The target is biliverdin-producing heme oxygenase from an alphaproteobacterium, and the binder is a 91-residue minibinder.

Target sequence: MHDRIRQGTRAQHERVDAAYAGYDLSTRPDYIQFLQAHRKALWRLEPSWRPVDRAEFTDLAANLDADLDELSARPARPEAVACLDGLAVAYVMRGSRLGGAILRRRIGRGLPGRYMHLPMTLSWPEFTRQLDQVSLDDAIIADARAAFAAFLPTDDR

Starting binder sequence: MSLEEFIDFLWDILEAYEEEVRETDDEEAIFFLSREAREYLLDAAEDYIEWYGPDEEEEKELQEVVEDILEEIEQILAEARARRRRRRRRR

Modelled complex:
């Protein structure tokens, strides 16, 4: 059940939310940092993308890079993390689109919004129905926690 | 995201809809805007519940806000239609 993965990752989800709360997306510098943090997460998680997700997530990454190129702020590609469970990564990647839909109205006028406005073809309810058909174990939940950690804008001490 | 922050976002949906309706004089377009605002509002609230997992009291508060905004969407539609009828009545 997707409720179990939501409950098992609540602390990590809250930590990511807190880390992103300080970005004022109406401003160019904060929006750049927001996009760069997302880009870092996407490419760090790329080895774990499920085959069925790859076309969609590639489109996300391409639109994110296009926005950063327009802003002259595209960073070097990060090193990937260890390969995680693909369904766990999809949970965090697709869930981030729900949070993004809330935030995209705050993007400042004149700033590019290709990444934040890109619709997903697999809807969240369709995805959660897939989750409900899988026996979730502690390993998948642990990998979802690691996928959330990849979204932290600053991850080292 | 806190429930309070999300509720502010829901009221922003209403504000954007009202602004779009004010800029539109075509009745079919105004009706379409109303339908889209309602669908977006309901989808956003469902997504919040599934992603953030609010407790029962928070969910009840959210539902009351959603109902209030739905009523405002209908009132804005009715007012826009009344404005159009007054404009046509000059003929």
């Amino acid at each position: 059940m997707h409720d179990r993965i939501r409950q098992g990752t609540r602390a990590q989800h809250e930590r990511v939310d807190a880390a992103y709360a300080g970005y004022d997306l109406s401003t160019r510098p904060d929006y750049i940092q927001f996009l760069q943090a997302h880009r870092k997460a996407l490419w760090r998680l790329e080895p774990s993308w499920r085959p069925v997700d790859r076309a969609e997530f590639t489109d996300l990454a391409a639109n994110l890079d296009a926005d950063l190129d327009e802003l002259s702020a595209r960073p070097a590609r990060p090193e990937a993390v260890a390969c995680l469970d693909g369904l766990a990564v999809a949970y965090v990647m697709r869930g981030s689109r729900l949070g993004g839909a809330i935030l995209r109205r705050r993007i400042g006028r004149g700033l590019p919004g290709r990444y934040m406005h890109l619709p997903m073809t697999l809807s969240w309810p369709e995805f959660t129905r897939q989750l409900d058909q899988v026996s979730l174990d502690d390993a998948i939940i642990a990998d979802a926690r690691a996928a959330f950690a990849a979204f932290l804008p600053t991850d080292d001490r | 995201m806190s429930l309070e922050e999300f509720i502010d976002f829901l009221w922003d949906i209403l504000e954007a809809y009202e602004e779009e309706v004010r800029e539109t004089d075509d009745e079919e377009a105004i009706f379409f805007l109303s339908r889209e605002a309602r669908e977006y509002l309901l989808d956003a609230a469902e997504d919040y519940i599934e992603w953030y997992g609010p407790d029962e009291e928070e969910e009840k508060e959210l539902q009351e806000v959603v109902e209030d905004i739905l009523e405002e969407i209908e009132q804005i539609l009715a007012e826009a239609r009344a404005r159009r009828r007054r404009r046509r009545r000059r003929r």

Every structure here is computed, and every effect on binding is a model's judgement of the predicted interface, not a measurement.

## Trial 1: Y40E/D47N/W51F

I wonder if you could help me understand the predicted effect of Y40E/D47N/W51F on how well the binder recognises the target. All three positions lie on the binder's helix 2. The model cannot settle on how the starting design docks, so what Tyr40, Asp47 and Trp51 touch is unknown.

Predicted recognition looks essentially the same, and the starting design remains the best design so far. The variant's docking is just as unsettled, so no contacts explain the result. Phe51 does keep an aromatic ring, which may help make the swap tolerable.

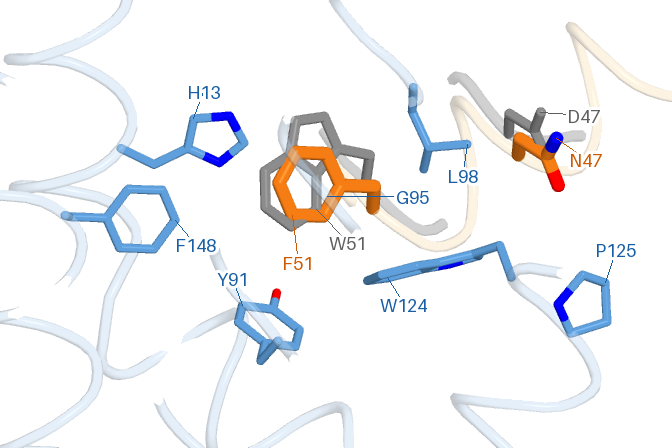
Close-up of W51F and D47N, with the old side chains in gray, the new ones in orange and target residues, including Leu98, Trp124 and Phe148, in blue. Throughout, dashed lines are the polar contacts of just the one model drawn; the text goes by what most predictions agree on, which may be fewer bonds.

## Trial 2: F6Y/W51Y

I am working through a panel of designs and would really appreciate your view: is F6Y/W51Y predicted to make the binder stick better to the target? Phe6 is on helix 1 and Trp51 on helix 2, and their partners are still unknown.

No, predicted binding gets worse, and the mutations are dropped. Both new residues are tyrosines, so aromaticity survives at each position. With no reliable contacts before or after, the cause stays open.

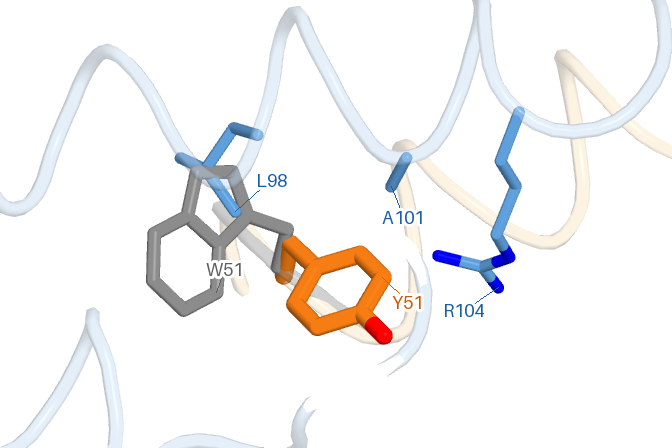
Close-up of W51Y, with the old binder laid onto the new pose and target residues Leu98, Ala101 and Arg104 drawn.

## Trial 3: F6G/E50Y/W51M

Does F6G/E50Y/W51M reduce predicted binding to the target? Two aromatic side chains go, one from each of the first two helices, while Glu50 on helix 2 gains a ring. None of the three has a known contact.

Yes, it is predicted to reduce it, and the starting design stays in place. No trustworthy contacts appear. Losing the rings at 6 and 51 may remove useful greasy surface, but the three mutations cannot be separated.

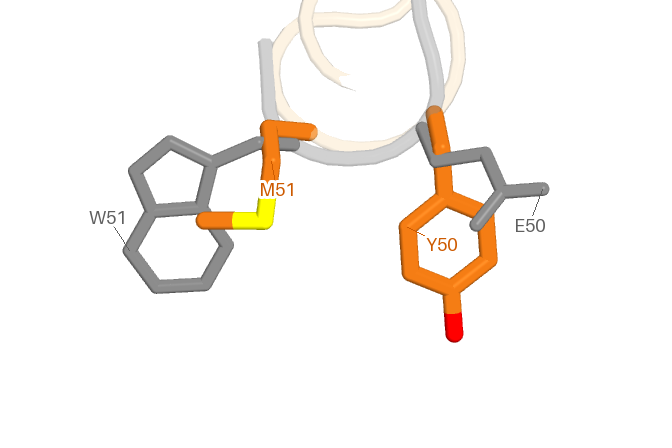
Close-up of W51M and E50Y, with the old binder laid onto the new pose and no target residue close enough to be drawn.

## Trial 4: E50M/Y52K

I'm curious, and would appreciate your insight, about whether E50M/Y52K leaves the target bound more firmly, by prediction, than the best design so far does. Both positions are near the end of helix 2, and neither Glu50 nor Tyr52 has a dependable partner yet.

No, less firmly, according to the model, so neither mutation is kept. The docking remains unclear. One possibility is that Lys52 brings a positive charge to a target rich in arginine, where like charges repel.

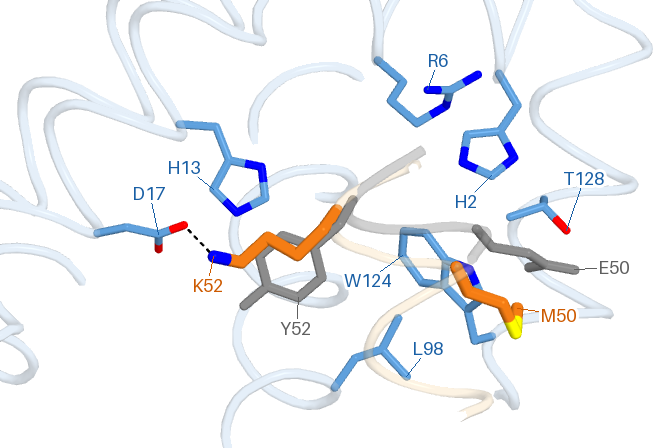
Close-up of E50M and Y52K, with target residues including Arg6, His13, Leu98 and Trp124 drawn.

## Trial 5: M1S/F9N/E50S/W51F

How does M1S/F9N/E50S/W51F affect the binder's predicted recognition of the target? Met1 is in the loop at the start of the chain, Phe9 is on helix 1, and Glu50 and Trp51 are neighbors on helix 2. What they touch is still unresolved.

Predicted recognition suffers, and the starting design is retained. Four mutations arrive together and no contacts can be read with confidence, so nothing here shows which of them does the harm.

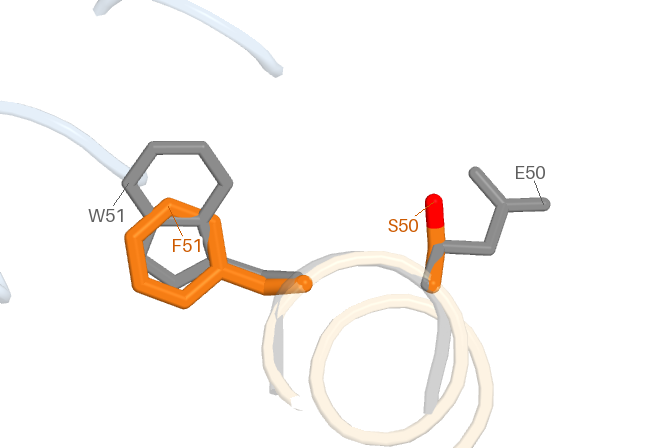
Close-up of W51F and E50S, with the old binder laid onto the new pose and no target residue close enough to be drawn.

## Trial 6: Y40F/Y52R/G53V

Here is another from the panel: is Y40F/Y52R/G53V predicted to make the binder stick better? Tyr40 and Tyr52 are on helix 2, and Gly53 is in the loop just after it. Their contacts remain undefined.

No, predicted binding becomes worse, and the set is discarded. The model still finds no settled docking. As with Lys52, Arg52 replaces a neutral aromatic with a positive charge, which may suit an arginine-rich target poorly.

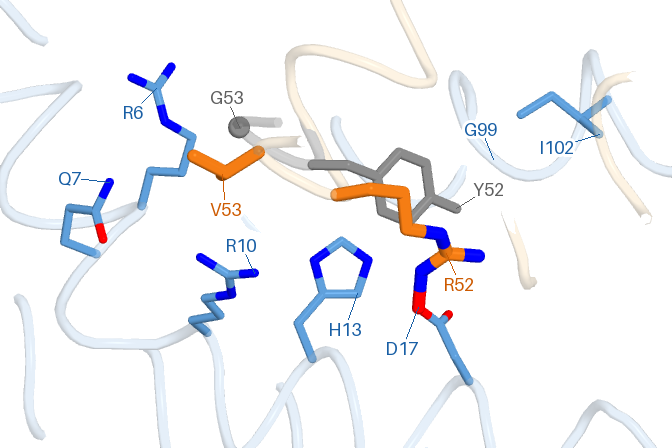
Close-up of Y52R and G53V, with target residues including Arg6, Arg10, His13 and Ile102 drawn.

## Trial 7: F9I/Y52K

Does F9I/Y52K reduce predicted binding? Phe9 on helix 1 becomes a smaller greasy residue, and Tyr52 on helix 2 becomes a lysine. Neither original residue has an established partner.

Yes, the prediction is that it does, and the starting design carries on. The contacts offer no explanation, though this is another unfavorable result for a set that puts a positive charge at position 52.

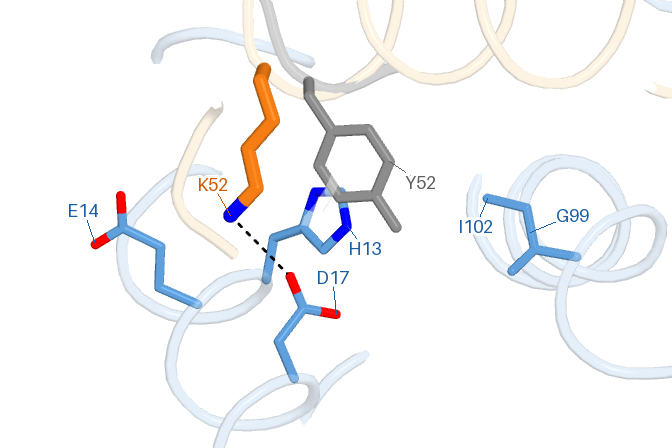
Close-up of Y52K, with target residues His13, Glu14, Asp17, Gly99 and Ile102 drawn.

## Trial 8: W51T/Y52G

Would W51T/Y52G hold the target more firmly, by prediction, than the best design so far? Two adjacent aromatics on helix 2 are exchanged for much smaller residues, and their contacts are still uncertain.

No, less firmly, the model predicts, and neither mutation is adopted. No clear contacts emerge. The pair removes two large rings at once, which probably leaves less surface to bury.

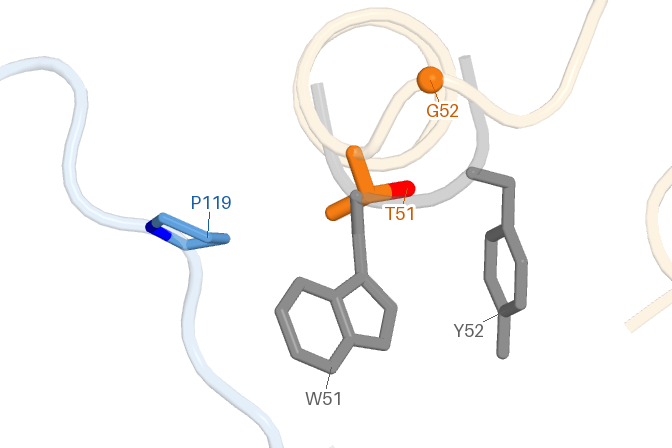
Close-up of W51T and Y52G, with the old binder laid onto the new pose and target residue Pro119 drawn.

## Trial 9: F9N/E50S

What is the predicted effect of F9N/E50S on recognition? Both mutations appeared in trial 5, alongside M1S and W51F. Here they stand without those two, again starting from residues with no known contacts.

Predicted recognition improves by a large margin, and this becomes the best design so far. Contacts can now be read. Asn9 packs against the target's Ile102 and hydrogen-bonds to Arg106. Ser50 packs against Trp124 and hydrogen-bonds to it, while its backbone hydrogen-bonds to Arg6. A small polar residue may simply fit well beside Trp124, but the two mutations are not tested apart.

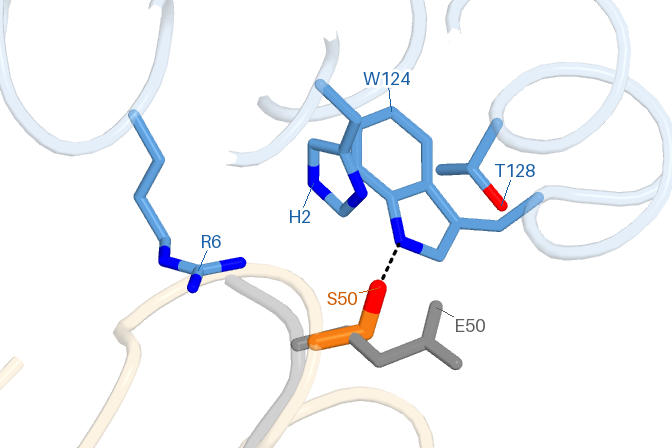
Close-up of E50S, with target residues His2, Arg6, Trp124 and Thr128 drawn.

## Trial 10: F6I/W51Y/I76T

Is F6I/W51Y/I76T predicted to make this new best design stick better? Phe6 packs on the target's Ile102. Trp51 sits among His13, Tyr91, Gly95, Leu98, Trp124 and Phe148, and its side chain hydrogen-bonds to His13 and to the backbone of Gly95. Ile76, on helix 3, has no steady contact.

No, predicted binding becomes far worse, and the mutations are rejected. The model loses its confident docking altogether. Tyrosine's hydroxyl may be awkward in a largely greasy pocket, though F6I could share the blame.

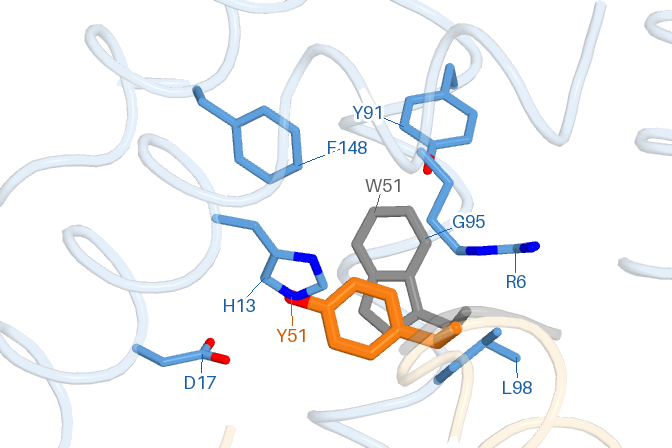
Close-up of W51Y, with the variant laid onto the earlier design's pose and target residues including His13, Tyr91, Leu98 and Phe148 drawn.

## Trial 11: M1G/F6W

Does M1G/F6W reduce predicted binding? Met1 packs on the target's Leu103, and its backbone hydrogen-bonds to Asp17. Phe6 packs on Ile102.

No, predicted binding holds, and the trial 9 design stays the best so far. Gly1 has no steady contact, while Trp6 reaches Leu98 as well as Ile102. The binder's Asp12 also gains packing and a salt bridge with Arg105. These gains and losses may roughly cancel.

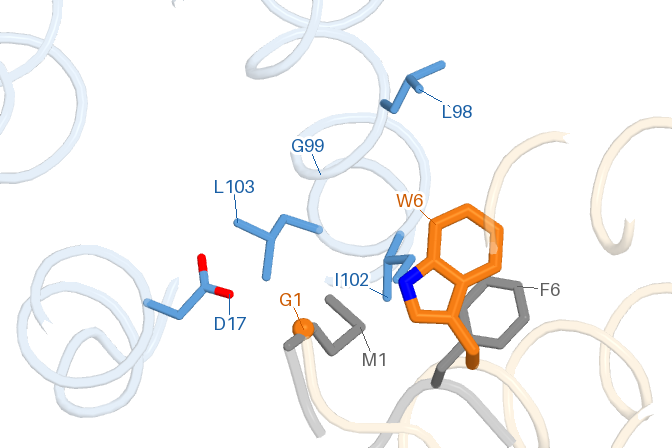
Close-up of F6W and M1G, with target residues Asp17, Leu98, Gly99, Ile102 and Leu103 drawn.

## Trial 12: D47Y/S50Q

Would D47Y/S50Q leave the target bound more firmly, by prediction? On helix 2, Asp47 packs on the target's Leu98, while Ser50 has its contacts with Trp124 and Arg6.

No, far less firmly, in the model's view, and both mutations are dropped. The confident docking disappears again. Both new side chains are larger, so crowding near Leu98 and Trp124 is a plausible cause.

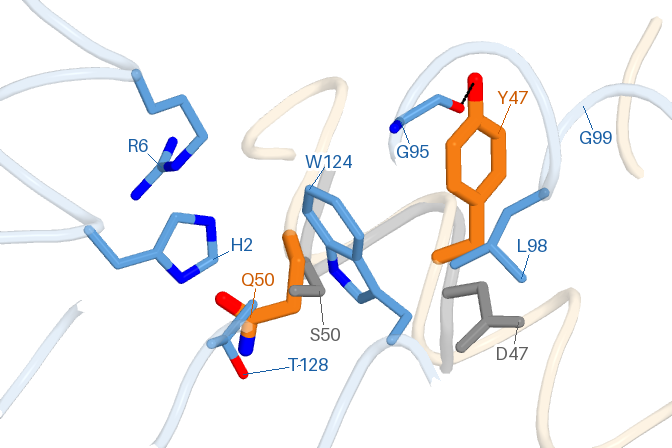
Close-up of S50Q and D47Y, with target residues including Arg6, Leu98 and Trp124 drawn.

## Trial 13: E19D/D47N

What does E19D/D47N do to predicted recognition? Glu19, on helix 1, has no steady contact. Asp47 still packs on Leu98.

Predicted recognition improves, and this is now the best design so far. Asn47 keeps the packing on Leu98, Asp19 still touches nothing steadily, and the binder's Asp12 gains a salt bridge with Arg106. Asparagine is close to aspartate in size but uncharged, which may sit more easily against a greasy leucine.

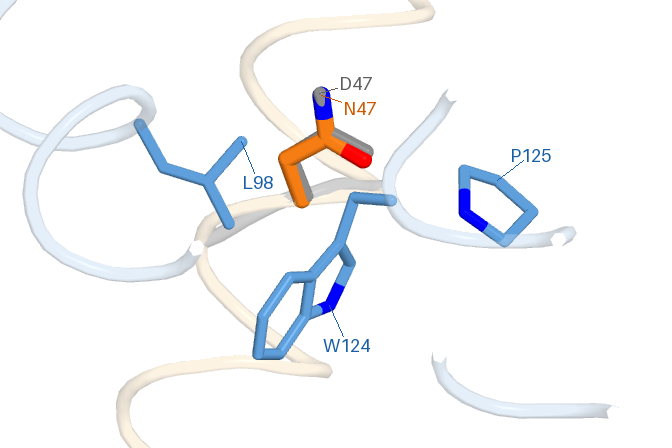
Close-up of D47N, with target residues Leu98, Trp124 and Pro125 drawn.

## Trial 14: E5A/Y40E/W51F

Is E5A/Y40E/W51F predicted to improve on that? Glu5, on helix 1, has no steady contact. Tyr40's side chain hydrogen-bonds to the backbone of Ala101, and Trp51 still has its six packing partners and two hydrogen bonds.

Yes, predicted binding improves, and all three mutations are carried forward. Phe51 gives up the hydrogen bonds but packs on the same six residues. Glu40 forms salt bridges with Arg104 and Arg105, and Asn47 now also packs on Trp124. The attraction of opposite charges at position 40 may contribute, but the gain belongs to the set.

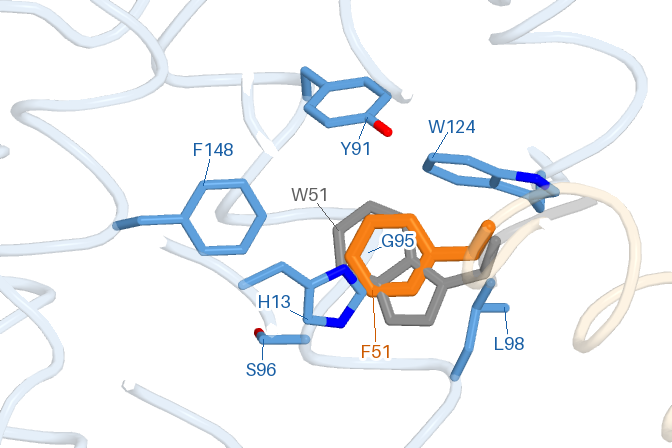
Close-up of W51F, with target residues including His13, Tyr91, Leu98, Trp124 and Phe148 drawn.

## Trial 15: S2M/F6A/D12S/D19E

Does S2M/F6A/D12S/D19E reduce predicted binding? All four positions are on helix 1. Phe6 packs on Ile102, and Asp12 packs on Arg105 and Arg106 with a salt bridge to Arg106. Ser2 and Asp19 have no steady contacts.

No, it is predicted to increase it, and the set is kept. Met2 packs on Asp17 and Ile102, Ala6 makes only slight contact with Ile102, and Ser12 retains packing on Arg105. The binder's Asp8 now forms the salt bridge with Arg106, while Tyr48 and Tyr52 pack on Ile102. Met1 loses its earlier contacts with Asp17, Ile102 and Leu103. The added greasy contact around Ile102 may outweigh these losses.

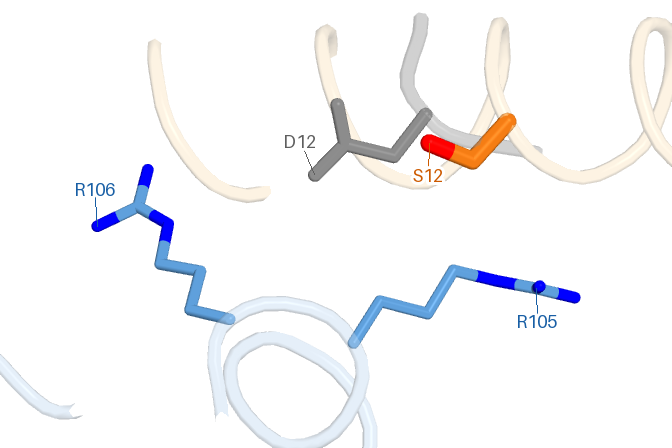
Close-up of D12S, with target residues Arg105 and Arg106 drawn.

## The final design

The trial 15 design is the best overall, predicted to bind far better than the starting design.

Final binder sequence: MMLEAAIDNLWSILEAYEEEVRETDDEEAIFFLSREAREELLDAAENYISFYGPDEEEEKELQEVVEDILEEIEQILAEARARRRRRRRRR

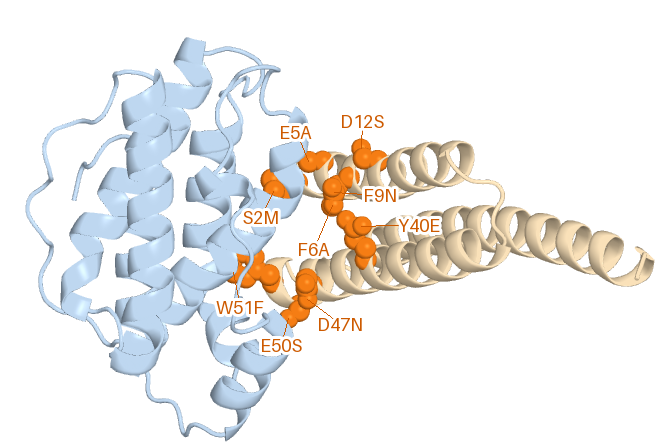
The whole final complex, with the target in pale blue, the binder in pale orange and the side chains that differ from the start as orange spheres.

## What this target wants from a binder

The predictions favor a binder whose helix 2 fills the target's pocket lined by His13, Tyr91, Gly95, Leu98, Trp124 and Phe148. Position 51 carries that contact, and phenylalanine serves in the final design. Sets containing tyrosine, methionine or threonine there all fare worse, although W51F also appears in one losing set.

Beside it, position 50 seems to want a small polar residue. Serine bonds to Trp124 and, through its backbone, to Arg6, whereas sets with methionine, tyrosine or glutamine lose ground. Asparagine suits position 47, next to Leu98 and Trp124, while the set with a bulky tyrosine there does badly.

Tyr52 is best left alone: it packs on His13 and Ile102, and every set replacing it with lysine, arginine or glycine is predicted to be worse. Gly53 is also worth keeping, as its backbone, like that of Tyr52, hydrogen-bonds to Arg10.

On helix 1, Met2 and Asn9 supply contact with Ile102, and Asp8 pairs with Arg106. Position 6 is less clear, since alanine belongs to a winning set and tryptophan to a neutral one, while tyrosine, glycine and isoleucine belong to losing ones.

The broad advice is to place modest, well-packed side chains against the greasy pocket, offer negative charge to the arginines, and avoid positive charge at position 52 or extra bulk at positions 47 and 50. Most mutations were tried in groups, so these remain leads from predictions, not settled rules.